Target, a DUF1398 family protein from Enterobacteriaceae: MEFNEMIHGLFQQVRSKSNFFRFLTDLKHNNVSYYIYFVATGNVKIVTKADTYISMKSHRGLIKINAHASSGLAQIAAKRHFTGITEFDQYCQELARAGVFKWVVDIEDETRHYWSKDNTLLHTENFIKPT

Starting binder, a 120-residue nanobody (VHH): QVQLQESGGGLVQPGGSLRLSCAASGSIGRHNIAGWYRQTPGNQRELVATIDSLGNTKYADSLKGRFTISRENAENTVYLQMNSLKPEDTAIYYCKYSFNPNPWERGIYWGQGTQVTVSS

This is the structural model for those sequences.
Amino acid sequence: MEFNEMIHGLFQQVRSKSNFFRFLTDLKHNNVSYYIYFVATGNVKIVTKADTYISMKSHRGLIKINAHASSGLAQIAAKRHFTGITEFDQYCQELARAGVFKWVVDIEDETRHYWSKDNTLLHTENFIKPT
Amino acid sequence: QVQLQESGGGLVQPGGSLRLSCAASGSIGRHNIAGWYRQTPGNQRELVATIDSLGNTKYADSLKGRFTISRENAENTVYLQMNSLKPEDTAIYYCKYSFNPNPWERGIYWGQGTQVTVSS
């Protein structure tokens, strides 16, 4: 199996399974440093520790990113999603309304960083590993 | 485009204190996440602490209360105050800066490391 196909499979599996810890472990074992989720398109860019990358295009419909960014709305959107109130699509819609252009998942830190279009850090959160 | 300079490591007796510094220079975005990690031979780097440009901090559970991370945003410098040091804190300490990645530049930079040795 080619490396690109394996990475793509990992991202598809996390959407159909709720084993996020396994997903992060698999990415770490495959030398992934971080990945970027682009809110407007659903595209993903995966970056390895060797500075190689994989681009994954989404077929999702486009979402308009609000020109005015709000750290407070970004925090609310993330909290609602990770406490189970919203599904992934609603999470993306709420992040777009908050002006989140992209989020970065840092594999080694186990953190997620939310960025506006103008390079402002809107919100940072830590993953809590399931026991 | 970004250079990290760590300092403040060295030899200290058990129970002692050290303050590590990491200065970032080059093309520095004002918004970033900075942190400290440590590594012993044969092991992966482990988180010590992080601080973002919004002031939020995170610490490894085992180090809570002994280590304090802080930053000077105007000087792009992050500090790690280490108190009540124990022999098991002996490691190479690395600083890390995470920026908003773009097509022309990496989002993550690591320092060269500074040795901390806790020994009588």
């Amino acid at each position: 199996m080619e490396f690109n196909e394996m990475i793509h499979g990992l991202f598809q599996q996390v959407r159909s399974k709720s084993n996020f810890f396994r997903f992060l472990t698999d990415l770490k074992h495959n030398n992934v440093s971080y990945y970027i989720y682009f809110v407007a398109t659903g595209n993903v860019k995966i970056v390895t520790k060797a500075d190689t990358y994989i681009s994954m295009k989404s077929h999702r419909g486009l979402i308009k990113i609000n020109a005015h960014a709000s750290s407070g709305l970004a925090q609310i959107a993330a909290k609602r999603h990770f406490t189970g109130i919203t599904e992934f699509d609603q999470y993306c819609q709420e992040l777009a309304r908050a002006g989140v252009f992209k989020w970065v998942v840092d594999i080694e830190d186990e953190t997620r960083h939310y960025w506006s279009k103008d390079n402002t850090l809107l919100h940072t959160e830590n993953f809590i590993k399931p026991t | 485009q970004v250079q990290l300079q760590e300092s403040g490591g060295g030899l200290v007796q058990p129970g002692g204190s050290l303050r590590l510094s990491c200065a970032a220079s080059g093309s520095i975005g004002r918004h970033n996440i900075a942190g400290w990690y440590r590594q012993t031979p044969g092991n992966q780097r482990e988180l010590v602490a992080t601080i973002d440009s919004l002031g939020n901090t995170k610490y490894a559970d085992s180090l809570k209360g002994r280590f304090t991370i802080s930053r000077e945003n105007a000087e792009n410098t992050v500090y790690l105050q280490m108190n009540s040091l124990k022999p098991e804190d002996t490691a190479i300490y690395y600083c890390k800066y995470s920026f908003n990645p773009n097509p022309w530049e990496r989002g993550i930079y690591w320092g060269q490391g500074t040795q901390v040795t806790v020994s009588s």

The site lay across several β-strands of the target and their adjoining loops. It combined aromatic and aliphatic side chains, including Y34, V104, H113, W115 and L121, with an acidic patch at D106, E108 and D109. The starting binder reached it with all three CDRs and a few framework residues. Numbering is sequential along each chain rather than by an antibody scheme, and every mutation is in the binder.

All structures and binding effects here were computed, and only experiments could confirm them. Each mutant was made from, and compared with, the best design so far, called the baseline.

The first mutant was N100→P in CDR3, where the asparagine had hydrogen-bonded to the target's K102 and N119 and rested against W115. Predicted affinity rose sharply, and this became the baseline. The proline lay against the same target residues without those hydrogen bonds, and the neighbouring binder P101 lost its backbone bond to K102. A nonpolar ring probably suited the tryptophan better than an amide did, and proline may also have stiffened the loop in a useful shape.

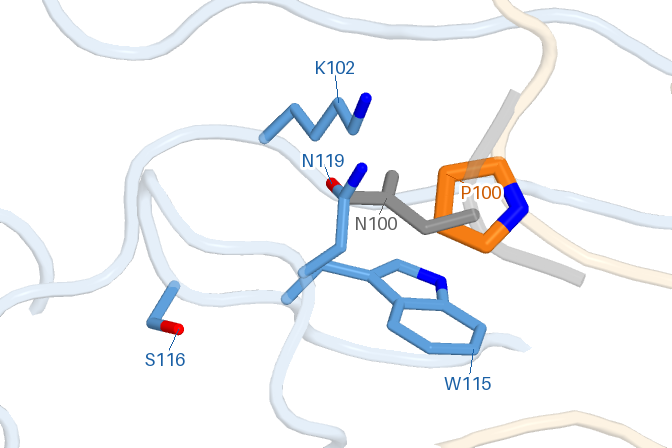
N100→P beside target K102, W115 and N119, with the old side chain gray, the new one orange and target residues blue. Dashes in these pictures mark polar contacts in a single prediction; the text follows the consensus of the predictions, so the two can differ.

W104→L and R106→W came together in CDR3. W104 had made no lasting contact, while R106 had formed a salt bridge with the target's D51. The pair gave a large predicted gain, and both were carried forward. L104 met the target's F101, and W106 settled against Y34, V104 and W115, with a backbone hydrogen bond to Y34. The loop's contacts also shifted: binder P101 left target Y34 and I36, while binder P103 reached F101 and K117 and made a backbone bond to K102. Burying an indole on this hydrophobic surface plausibly outweighed the salt bridge, though neither mutation was tested alone.

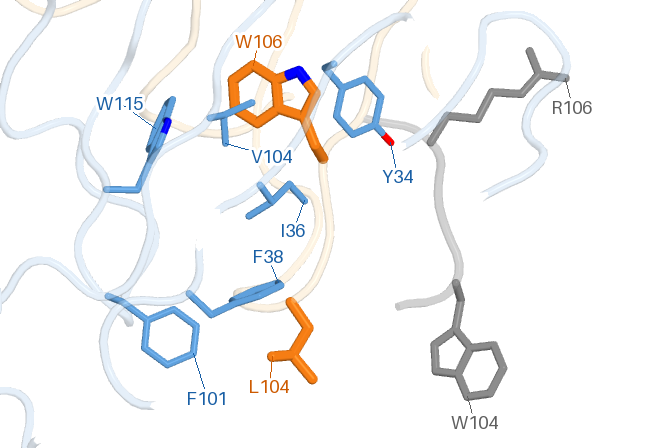
R106→W and W104→L near target Y34, F101, V104 and W115, with the old binder laid onto the new pose.

Next were T57→I in CDR2 and L104→H in CDR3. The threonine had only grazed the target's N126, and the leucine had leaned on F101. The mutant ranked level with the baseline and was not kept. I57 remained marginal, while H104 touched target F38 as well as F101. Elsewhere, binder L54 gained target L122, but I33 lost W115 and E105 lost its backbone bond to K102. These small exchanges may have cancelled out.

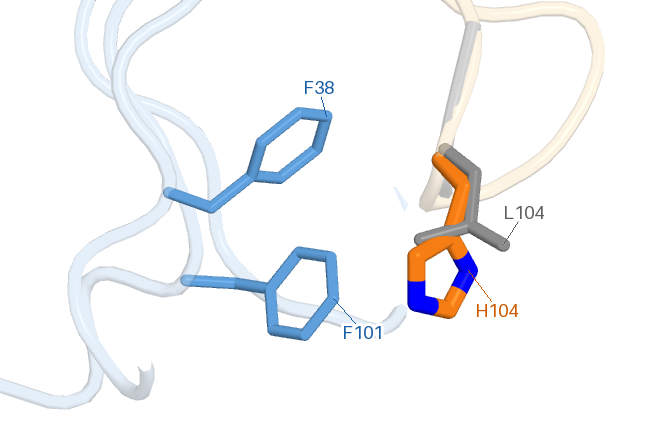
L104→H beside target F38 and F101.

N56→Q in CDR2 was paired with N102→S in CDR3. N56 had touched and hydrogen-bonded to the target's T124, whereas N102 had just brushed K102 and N119. Predicted affinity held steady, and the baseline stayed. Q56 still touched T124 but lacked the hydrogen bond, S102 was as peripheral as its predecessor, and binder L104 picked up target F38. The bond from N56 appeared dispensable, at least in this combination.

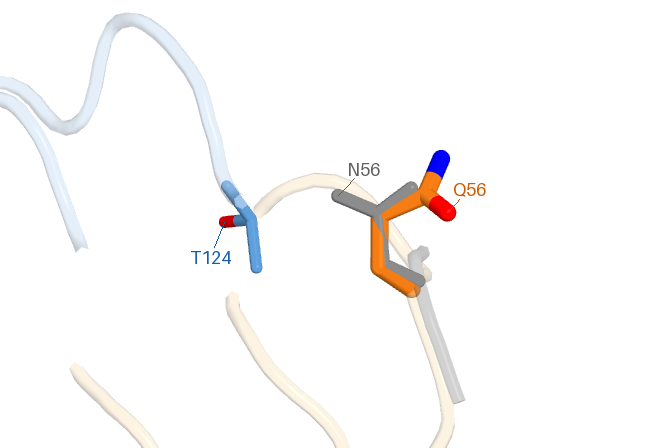
N56→Q next to target T124.

E105→D shortened a CDR3 residue that had a salt bridge to the target's K45 and a backbone hydrogen bond to K102. There was no appreciable predicted gain or loss, so the glutamate stayed. Aspartate preserved both interactions, although binder Y37 and N56 lost their packing against target E108 and T124, respectively. The flexible lysine could presumably reach a carboxylate at either length.

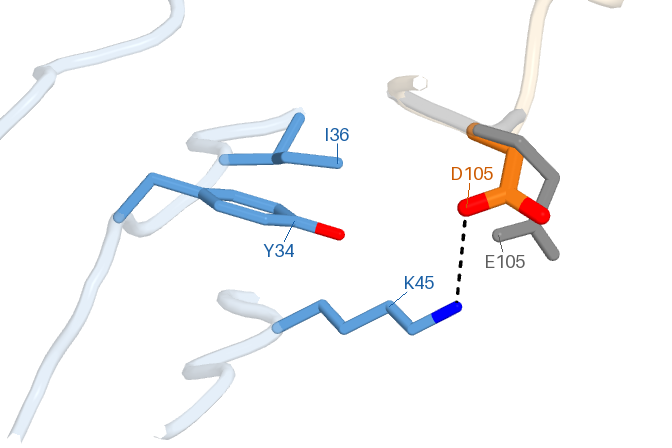
E105→D with target Y34, I36 and K45.

L104→T put a smaller, more polar residue in place of the leucine resting on the target's F101. It ranked about the same and was set aside. Threonine still reached F101, suggesting that this contact did not need a large hydrophobic side chain.

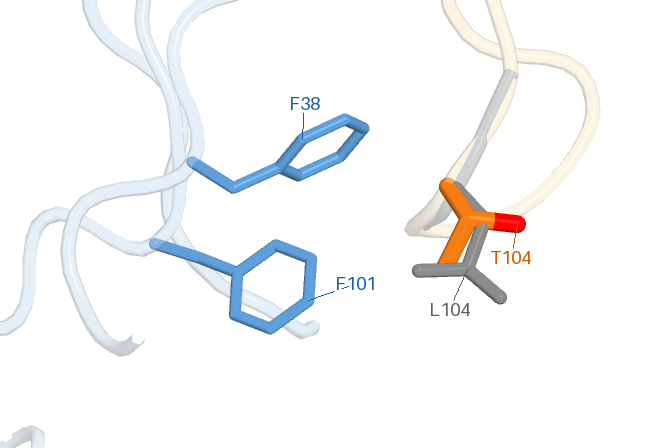
L104→T beside target F38 and F101.

In CDR1, I33→G removed a side chain that had sat against the target's H113 and W115. Predicted affinity fell steeply, and the isoleucine was retained. Glycine made no persistent contact, and binder Y37 and N56 lost their packing against target D109 and T124, respectively. New polar contacts, including a salt bridge from binder K58 to target E110, did not compensate. The mutation probably left a cavity over the target's rings, and it may also have loosened CDR1.

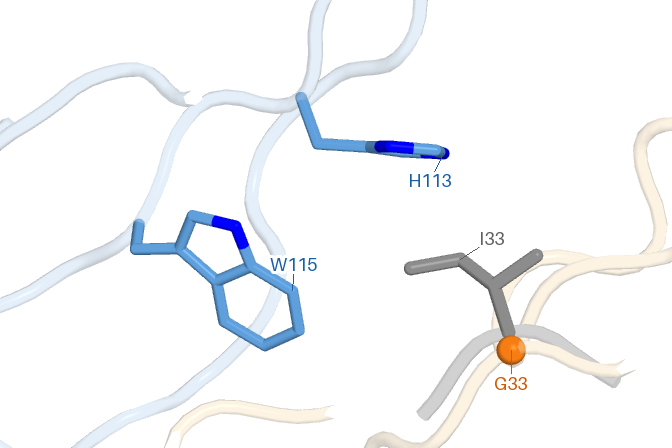
I33→G facing target H113 and W115.

I33→V trimmed the same side chain by one carbon where it met the target's H113 and W115. Predicted affinity was essentially unchanged, and the baseline stood. Valine kept H113 but no longer reached W115. Read alongside glycine, this suggested that a branched nonpolar group covering H113 mattered more than the extra reach to the tryptophan.

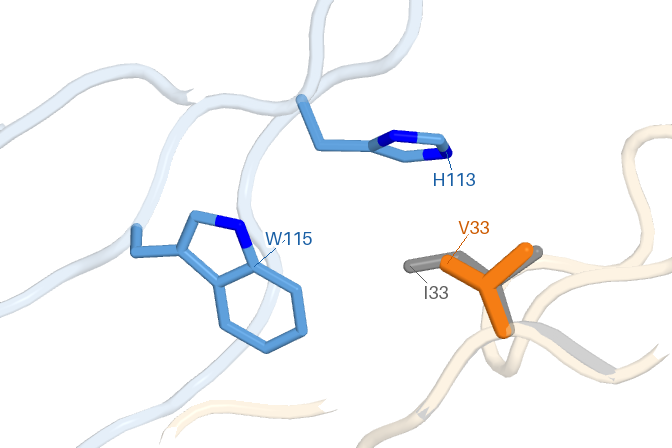
I33→V facing target H113 and W115.

R30→Y replaced a CDR1 arginine that had only skimmed the target's T120. The ranking hardly moved, and the mutation was not adopted. The tyrosine found no stable partner, so this position probably lay too far out for either a charge or a ring to matter.

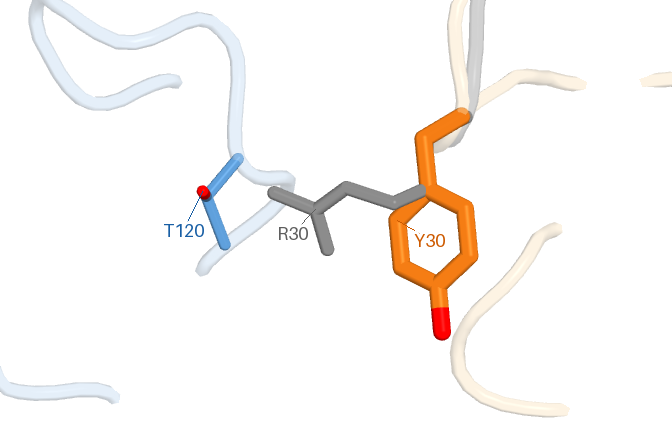
R30→Y near target T120.

P100→V and W106→M were combined in CDR3. In the baseline, the proline lay against the target's W115 and N119, while the tryptophan covered Y34, V104 and W115 and made a backbone bond to Y34. The mutant ranked worse and was dropped. Both replacements kept those contacts, with V100 adding target K102 and M106 adding H113. However, binder I33, Y37 and L54 lost packing against target W115, D109 and H123, respectively, while binder W110 gained E108. Rigid rings may have held the interface together better than their more mobile replacements, but the cost could not be assigned to either mutation.

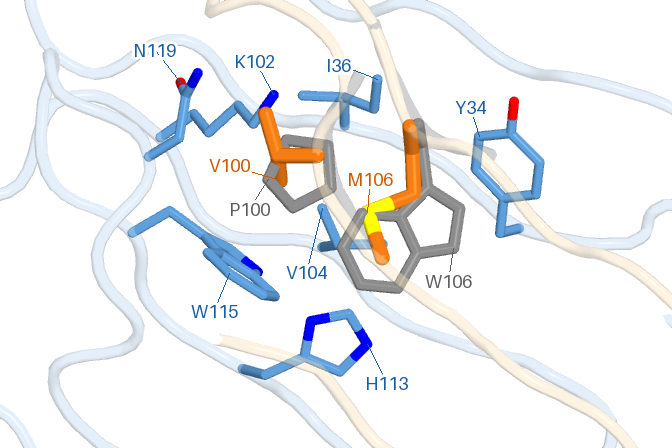
W106→M and P100→V among target Y34, K102, V104, H113, W115 and N119.

I33→Q in CDR1 was tested with T50→Y in CDR2. The isoleucine had contacted the target's H113 and W115, and the threonine had scarcely reached D109. The result was a large predicted loss, and neither was kept. Q33 touched and hydrogen-bonded to H113 but missed W115, while Y50 lay against target T111 and hydrogen-bonded to N126. Binder K58 gained a salt bridge to target E110, and Y37 lost packing against D109. Burying a polar amide at 33 may have been costly, or the tyrosine may have crowded the interface. Either way, added hydrogen bonds did not ensure a better design.

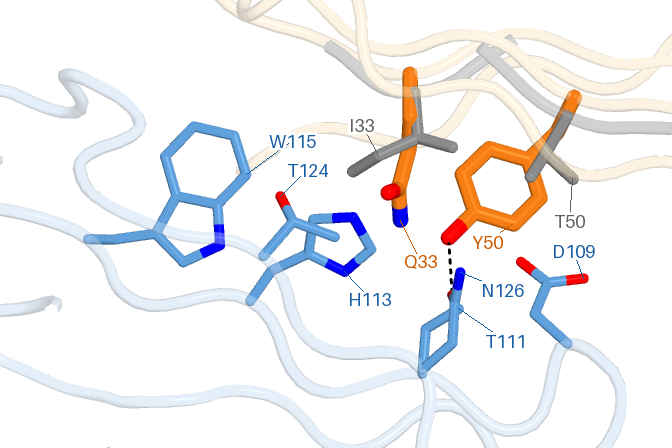
I33→Q and T50→Y with target D109, T111, H113, W115 and N126.

L54→W enlarged a CDR2 residue that had nestled against the target's L121 and H123. This mutant ranked far worse, so the leucine stayed. The tryptophan made only glancing contact with L121. Binder Y37 and N56 also lost packing against target E108 and T124, and binder E105 lost its backbone bond to K102. The indole was probably too bulky for the leucine's place and may have nudged the whole binder.

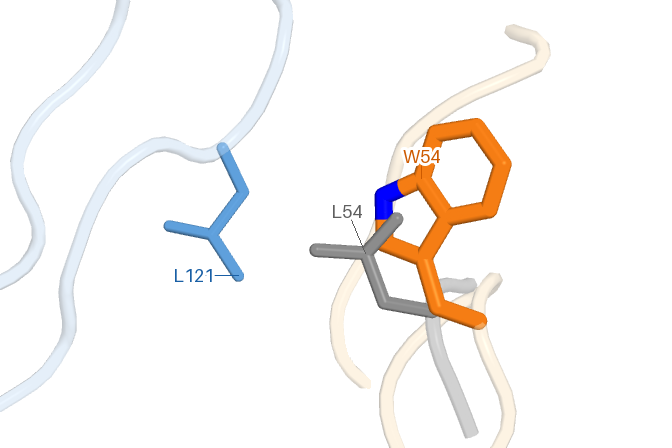
L54→W near target L121, with the old binder laid onto the new pose.

P103→A altered the CDR3 proline that touched the target's F101 and K117 and made a backbone hydrogen bond to K102. No real change in affinity was predicted, and the baseline was retained. Alanine kept all these contacts, and binder N102 added its own backbone bond to target K102. Backbone placement seemed more important here than the proline ring.

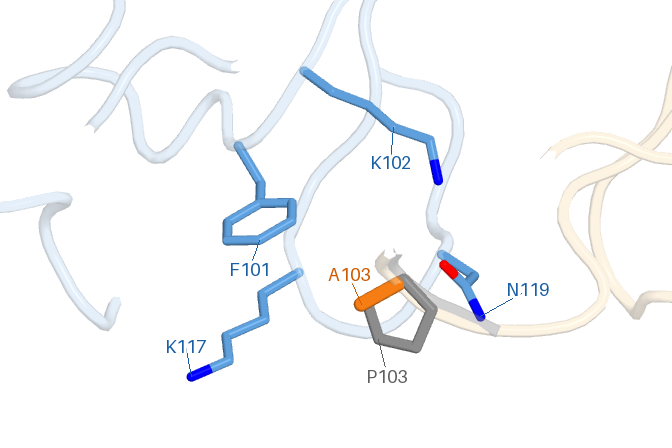
P103→A with target F101, K102, K117 and N119.

L104→Y swapped the leucine beside the target's F101 for an aromatic residue. It ranked alongside the baseline without replacing it. Tyrosine maintained the F101 contact, while binder E105 lost its backbone bond to target K102. Pairing one ring with another offered no evident advantage, consistent with a permissive position at the rim.

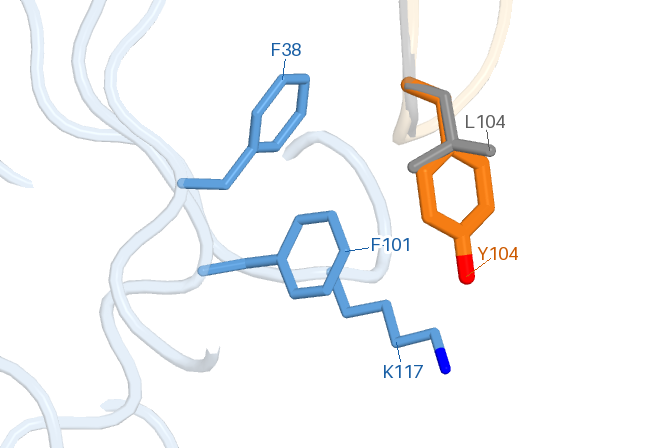
L104→Y near target F38, F101 and K117.

P103→Y and L104→I changed adjacent CDR3 residues. Both originals had touched the target's F101, and the proline had also met K117 and bonded to K102 through its backbone. Predicted affinity stayed about where it was, and neither mutation was carried forward. Y103 preserved the proline's contacts, I104 touched target F38 as well as F101, and binder N102 gained a backbone bond to K102. This stretch apparently had room for larger side chains but little to gain from them.

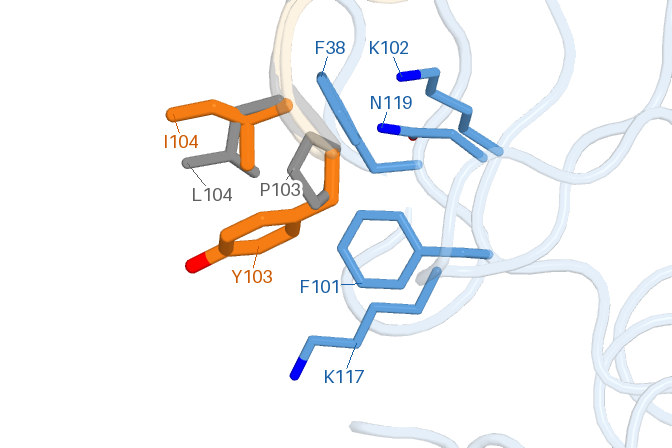
P103→Y and L104→I with target F38, F101, K102 and K117.

K96→T was combined with P103→Y, both in CDR3. The lysine had formed salt bridges with the target's D106 and D109, and the proline had contacted F101, K117 and K102. The mutant ranked far worse and was discarded. Its binding position could not be modelled reliably, so no new contacts could be assigned. Since Y103 had been tolerated alongside I104, suspicion fell mainly on K96→T, which removed a positive charge from the acidic patch. That remained an inference, as it was never tested alone.

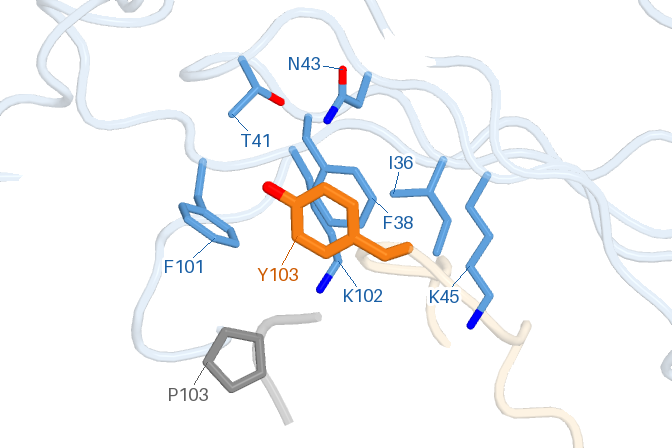
P103→Y near target F38, K45, F101 and K102, with the mutant laid onto the baseline pose.

The best design overall carried N100→P, W104→L and R106→W. It ranked far better than the start, and its interface was predicted with confidence.

Final binder: QVQLQESGGGLVQPGGSLRLSCAASGSIGRHNIAGWYRQTPGNQRELVATIDSLGNTKYADSLKGRFTISRENAENTVYLQMNSLKPEDTAIYYCKYSFPPNPLEWGIYWGQGTQVTVSS

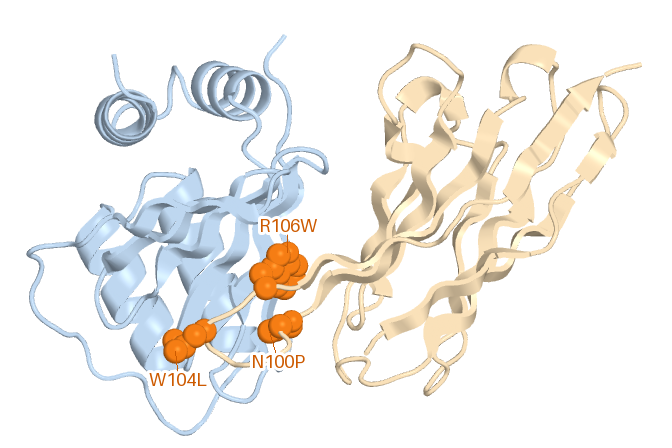
The whole final complex, with the target pale blue, the binder pale orange and the side chains that differ from the start as orange spheres.

For this target, the predictions favored nonpolar cover over Y34, V104, H113 and W115. On the binder, that meant proline at 100, tryptophan at 106 (supported only by paired mutations) and isoleucine or valine at 33. Leucine at 54 suited the target's L121 and H123, and lysine at 96 appeared to anchor the binder to D106 and D109. Binder H31, Y37, D52, K58 and I108 also made contacts but were never varied. Either acidic residue served at 105 opposite target K45, and binder positions 30, 56, 57, 102, 103 and 104 tolerated substitutions in the final background without benefit.

The predictions argued against emptying position 33, putting a bulky ring at 54, replacing P100 and W106 together with valine and methionine, combining glutamine at 33 with tyrosine at 50, and probably removing the charge at 96. They favored a close fit over the target's hydrophobic surface more than extra contacts or hydrogen bonds.